Interviewer: An isoleucine on one of the target's helices sits in the middle of this site, with charged residues close by. The target is a DUF1572 domain-containing protein from Bacteroidota, and the design is a 65-residue minibinder.

Target: MTLQEIYIQSVLSRFRGYKDLADKAIAQLTPEEMIVEPAPGANSVAVIVHHMVGNMLSRFTDFGTSDGEKEWRNRDSEFLTVTVWEEAAERIRWEDAWSVLFSNLEKLKPGDLEKKVTIRHEPHTAIDAINRQLAHYAYHVGQIVFLAKIIRKEQWSYLSIPPDASAAFNQTMEEKFRKPE

Starting design: SLTEAEFVKRAKRLTRTAKKYIKKNPKYKDEAREFLKAVYKKDRKALGGQVPSFEEFEKIYDELK

How do they meet?

Designer: All structures and outcomes here are model predictions, and experiments could show otherwise. That isoleucine is the target's Ile92, surrounded by the binder's Thr17, Ala18 and Tyr21 from helix 1 and Phe35 from helix 2. Nearby, the binder's Arg13 forms a salt bridge with the target's Asp96.

Interviewer: The first step changes the binder's Lys9 to Gly, Arg13 to Tyr and Tyr28 to Trp. What happens?

Designer: It ranks far worse, with no reliable pose. Tyrosine cannot replace Arg13's charge pairing with the target's Asp96, and glycine may loosen helix 1. The loop residue Tyr28 originally lies against the target's Glu87 and Ala88, but the three effects cannot be separated.

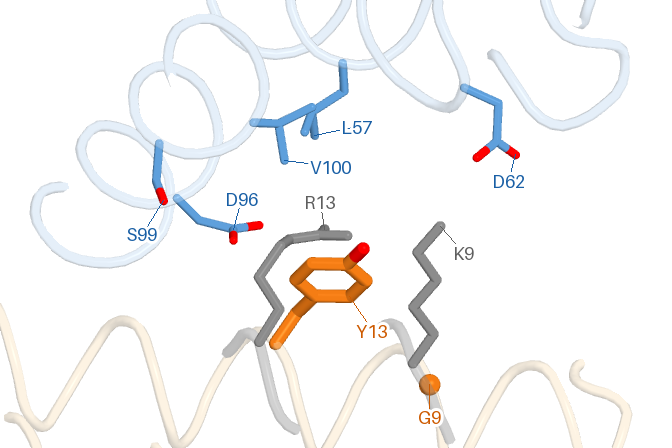
Arg13 to Tyr and Lys9 to Gly near the target's Asp62, Asp96 and Val100, with old side chains gray, new ones orange and target residues blue. Here and below, any dashes link polar atoms that lie close in one sampled model; some don't hold up in repeat predictions, and the text doesn't count them.

Interviewer: What about Ala18 to Phe with Tyr21 to Glu?

Designer: A large predicted loss, and the binder's placement becomes uncertain. Ala18 sits directly against the target's Ile92, where a phenyl ring may not fit. Tyr21 covers the target's Ala88, Arg91 and Ile92, and glutamate offers less nonpolar surface. Either could matter.

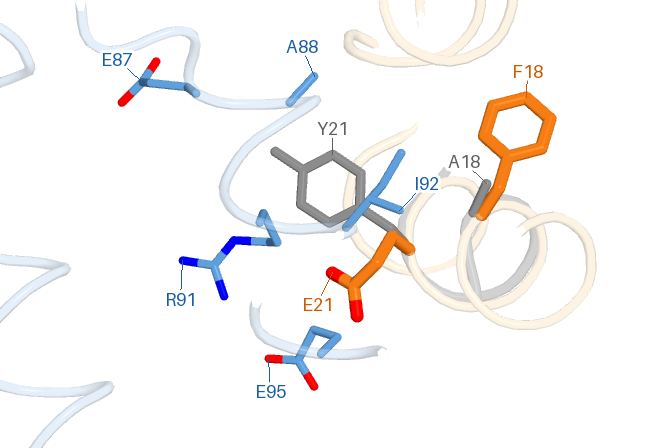
Tyr21 to Glu and Ala18 to Phe beside the target's Ala88, Arg91 and Ile92.

Interviewer: And Tyr21 to Met with Glu31 to Phe?

Designer: This is expected to be a much weaker binder, again without a dependable pose. Methionine replaces the ring over the target's Ile92, while phenylalanine cannot make the hydrogen bond that the loop's Glu31 forms with the backbone of the target's Ala88. Which matters more is unclear.

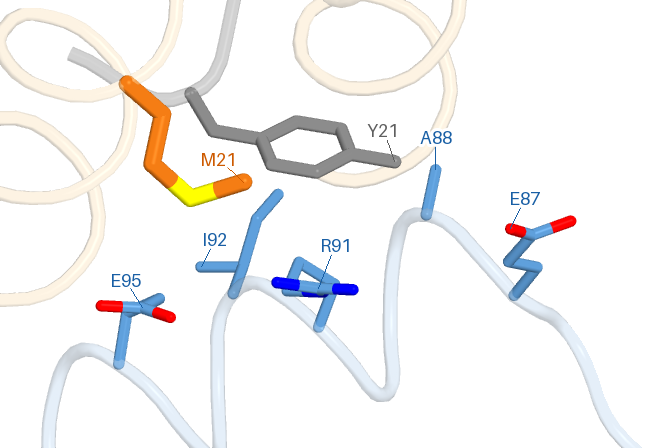
Tyr21 to Met near the target's Ala88, Arg91 and Ile92.

Interviewer: Next are Lys9 to Gln, Arg13 to Phe and Phe35 to Met.

Designer: They rank far worse. Met35 keeps Phe35's contacts with the target's Ala89, Ile92 and Arg93, and Gln9 loses only a glancing touch. But Phe13 moves to the target's Glu95, and although the binder's Arg10 takes over the bridge to Asp96, the pose shifts. Thr17 and Tyr21 leave the target's Ile92, and Glu31 loses its hydrogen bond. A replacement bridge apparently cannot make up for that.

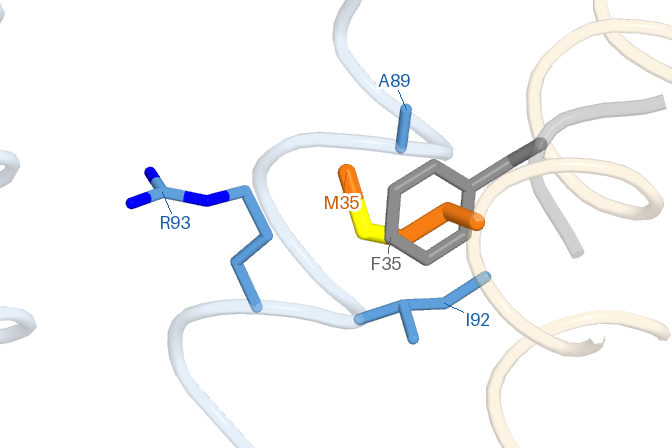
Phe35 to Met beside the target's Ala89, Ile92 and Arg93.

Interviewer: How do Lys9 to Asn and Thr17 to Asp fare?

Designer: The predicted loss is large, and no pose is trustworthy. Thr17 nestles among the target's Ile92, Glu95 and Asp96, so aspartate would put a negative charge beside two others. Repulsion is plausible, though Asn9 also suits a helix less well than lysine.

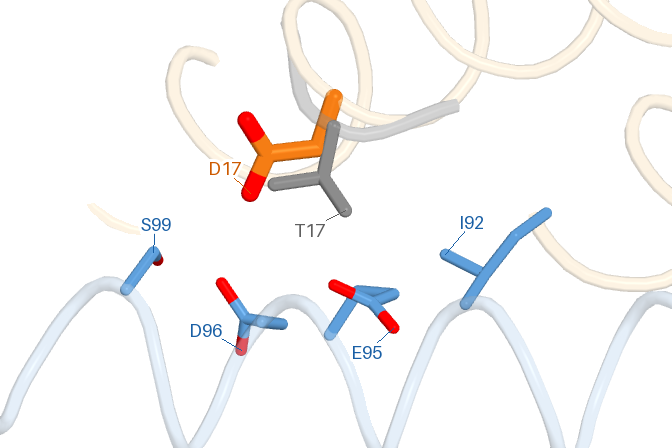
Thr17 to Asp, laid onto the earlier pose, near the target's Ile92, Glu95 and Asp96.

Interviewer: Then Thr17 to Lys with Ala18 to Asn?

Designer: That pair ranks far worse too, with no convincing placement. Lysine complements the nearby acids in charge but may be too long for threonine's space, and Asn18 brings a polar amide to the target's Ile92. Fit may count as much as charge here.

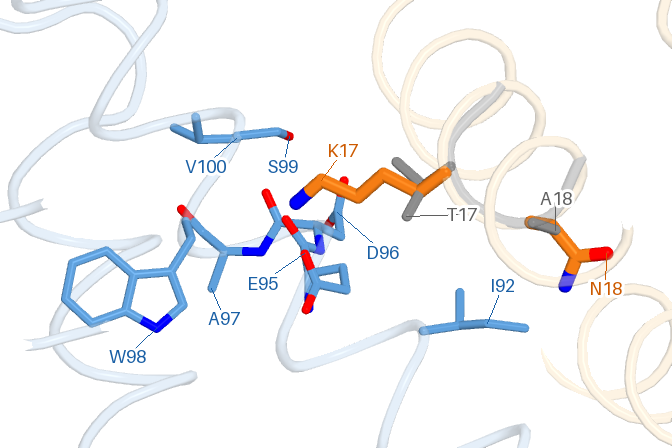
Thr17 to Lys and Ala18 to Asn, laid onto the earlier pose, near the target's Ile92, Glu95 and Asp96.

Interviewer: What comes of Arg13 to Lys and Leu14 to Ala?

Designer: A much weaker binder is expected, and its position is unresolved. Both original side chains rest on the target's Asp96, with Arg13 also reaching Val100. Lysine keeps the charge but lacks arginine's broad hydrogen-bonding group, and alanine removes most of leucine's packing surface.

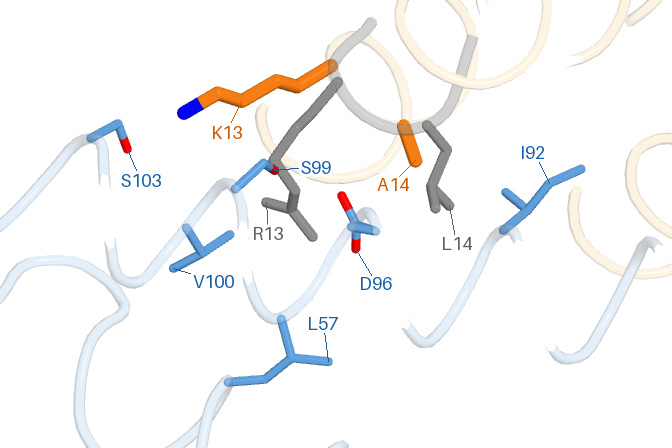
Arg13 to Lys and Leu14 to Ala, laid onto the earlier pose, near the target's Asp96 and Val100.

Interviewer: Suppose Tyr21 to Glu is paired with Tyr28 to Trp.

Designer: It ranks about the same, so the starting design stays. Glu21 still touches the target's Arg91 and Ile92, but leaves Ala88 and approaches the like-charged Glu95. Trp28 keeps the target's Glu87 and Ala88 and adds Arg91, perhaps compensating. Both substitutions are tolerable in this pairing, which casts suspicion on their earlier companions, including Ala18 to Phe.

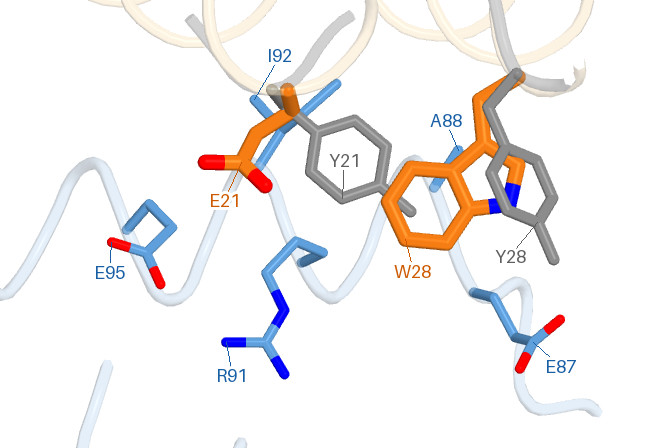
Tyr21 to Glu and Tyr28 to Trp beside the target's Glu87, Ala88, Arg91, Ile92 and Glu95.

Interviewer: What of Arg13 to Asn with Ala32 to Met?

Designer: That brings a large predicted loss and no settled pose. Short, neutral asparagine cannot form a salt bridge with the target's Asp96. Ala32, on helix 2, only grazes the target's Ala88 and Ile92, but methionine might crowd them.

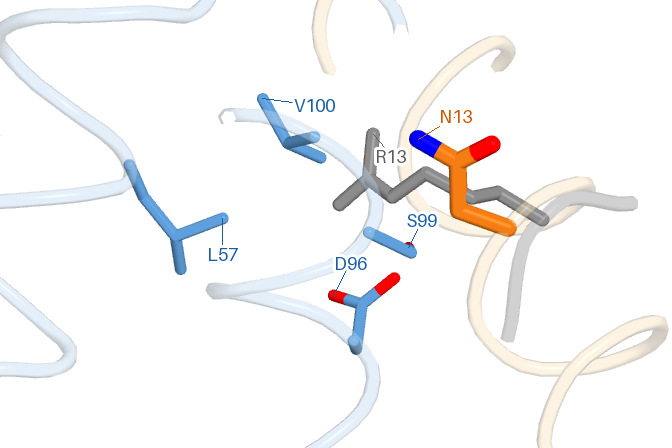
Arg13 to Asn near the target's Asp96 and Val100.

Interviewer: And Arg13 to Gln, Tyr21 to Asp and Phe35 to His?

Designer: Together they rank far worse, leaving the pose in doubt. The charge facing the target's Asp96 disappears, and both rings flanking its Ile92 give way to smaller, more polar groups. Any of these could contribute.

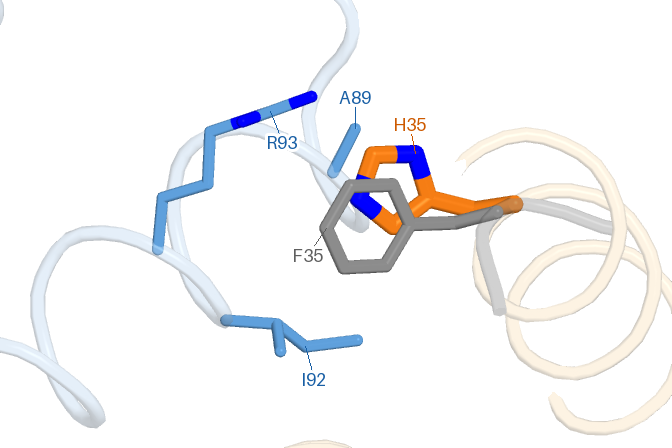
Phe35 to His, laid onto the earlier pose, beside the target's Ala89, Ile92 and Arg93.

Interviewer: How about Ala18 to Ile and Phe35 to Gln?

Designer: Expect a much weaker binder, with no credible placement. Both positions touch the target's Ile92. Branched isoleucine may crowd it from one side, while glutamine gives it a polar neighbor on the other.

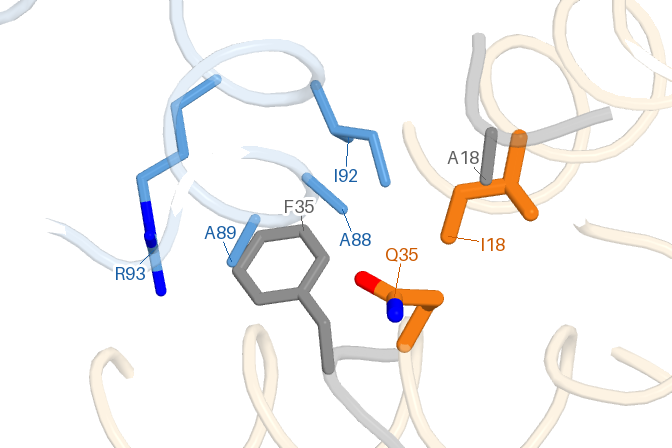
Phe35 to Gln and Ala18 to Ile around the target's Ala89, Ile92 and Arg93.

Interviewer: Now Glu31 to Asn, Lys42 to Leu and Pro52 to Val.

Designer: This ranks far better and becomes the best design so far. On helix 2, Lys42 has no lasting contact, whereas Leu42 lies against the target's Ala89, Glu90 and Arg93. It plausibly covers their nonpolar portions while removing a positive charge near Arg93. The pose shifts, bringing the binder's Leu2 onto the target's Trp72 and Val39 onto Ala89. Phe35 trades the target's Ala89 and Arg93 for Ala88, and Tyr28 leaves Glu87. Asn31 gives up the hydrogen bond to Ala88, so that bond is dispensable here, and Val52 stays clear of the target. Leu42 is the likeliest contributor, but it is not tested alone.

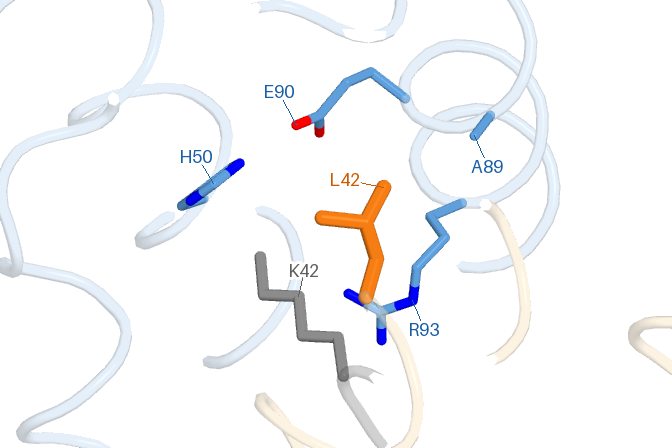
Lys42 to Leu, with the old binder laid onto the new pose, beside the target's Ala89, Glu90 and Arg93.

Interviewer: On that design, what do Ser1 to Glu, Leu14 to Asn and Leu47 to Val do?

Designer: They give a large predicted loss. Asn14 only brushes the target's Asp96, where leucine rests firmly, and Glu1 sits near the like-charged Glu71 of the target. Val47 still meets the target's Trp72, but the binder's Gln50 loses it. New hydrogen bonds, from Thr17 to the target's Asp96 and Lys45 to its Ser77, seemingly cannot offset the thinner packing.

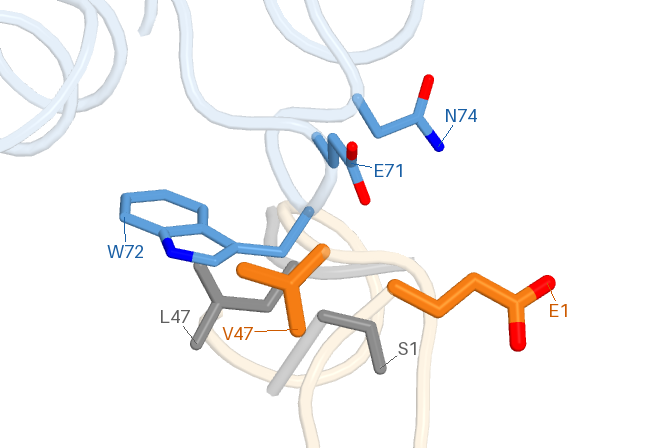
Leu47 to Val and Ser1 to Glu near the target's Glu71, Trp72 and Asn74.

Interviewer: And the binder's Phe35 to Leu, Arg44 to Ala and Asp62 to Glu?

Designer: A predicted gain, and all three carry forward. Phe35 now touches just the target's Ala88, while Leu35 reaches Ala88, Ala89 and Ile92, suggesting that leucine fits the shifted pose more snugly. Positions 44 and 62 make no regular target contact, though both new residues favor helices. The backbone hydrogen bond of the binder's Lys45 moves from the target's Asn74 to Ser77, and Gln50 leaves Trp72.

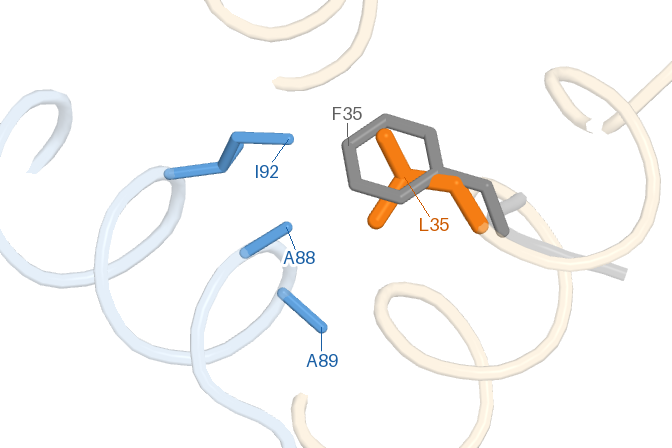
Phe35 to Leu beside the target's Ala88, Ala89 and Ile92.

Interviewer: What follows from Arg10 to Thr, Leu14 to Trp and Ala18 to Ser?

Designer: The variant ranks far worse than the best design so far. Thr10 removes a like charge near the target's Arg93, Trp14 still touches Asp96, and Ser18 still touches Ile92. Lys45 switches back to the target's Asn74. These contacts hardly explain the loss, though tryptophan's bulk or serine's polarity may be unwelcome.

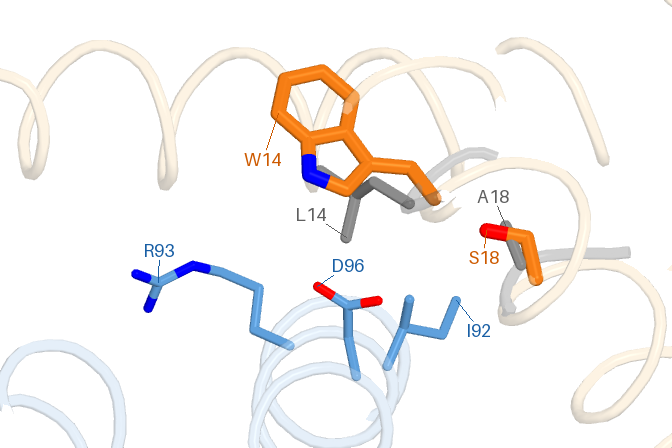
Leu14 to Trp and Ala18 to Ser near the target's Ile92, Arg93 and Asp96.

Interviewer: And Phe7 to Lys with Val51 to Thr?

Designer: This is expected to be a stronger binder, and both are kept. Neither position, in helix 1 or the loop after helix 2, holds a contact with the target before or after. The backbone of the binder's Lys45 now bonds to both the target's Asn74 and Ser77, so any benefit seems indirect.

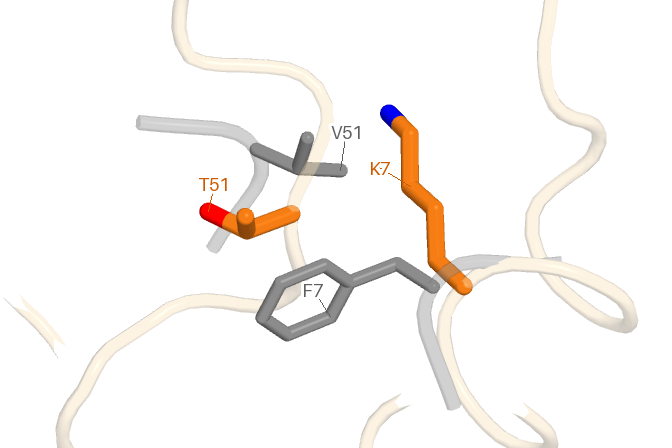
Phe7 to Lys and Val51 to Thr, with no target residue close enough to draw.

Interviewer: Which design comes out on top?

Designer: That one. It ranks far better than the start, with a confidently predicted interface, and carries Lys7, Asn31, Leu35, Leu42, Ala44, Thr51, Val52 and Glu62.

Final design: SLTEAEKVKRAKRLTRTAKKYIKKNPKYKDNARELLKAVYKLDAKALGGQTVSFEEFEKIYEELK

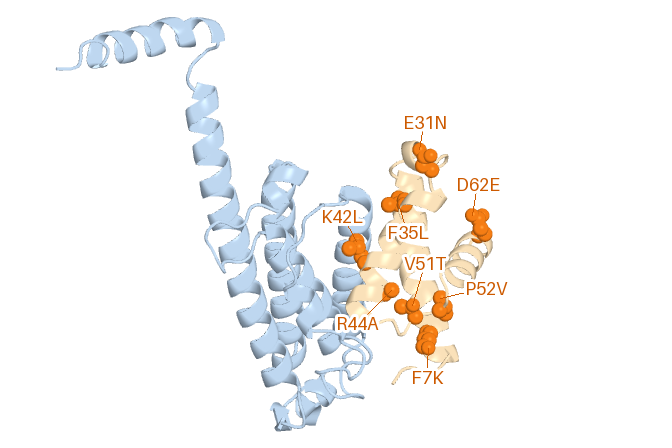
The final complex, with the target pale blue, the binder pale orange and side chains that differ from the start as orange spheres.

Interviewer: So what does this target want from a binder?

Designer: The predictions favor close nonpolar cover over the target's Ala88, Ala89 and Ile92, supplied by the binder's Ala18, Tyr21, Leu35, Val39 and Leu42, with compact, neutral Thr17 alongside. Position 21 has some latitude, at least when paired with Trp28. Opposite charges flank this patch, the binder's Arg13 meeting the target's Asp96 and its Asp43 meeting Arg93. At the target's loop, the binder's Leu2, Leu47 and Gln50 rest on Trp72, while the backbone of Lys45 and Ala46 supplies hydrogen bonds.

The predictions disfavor replacing Arg13 or Leu14, charging position 17, enlarging Ala18 and making position 35 polar. Those substitutions always come with others, so each warning is an inference.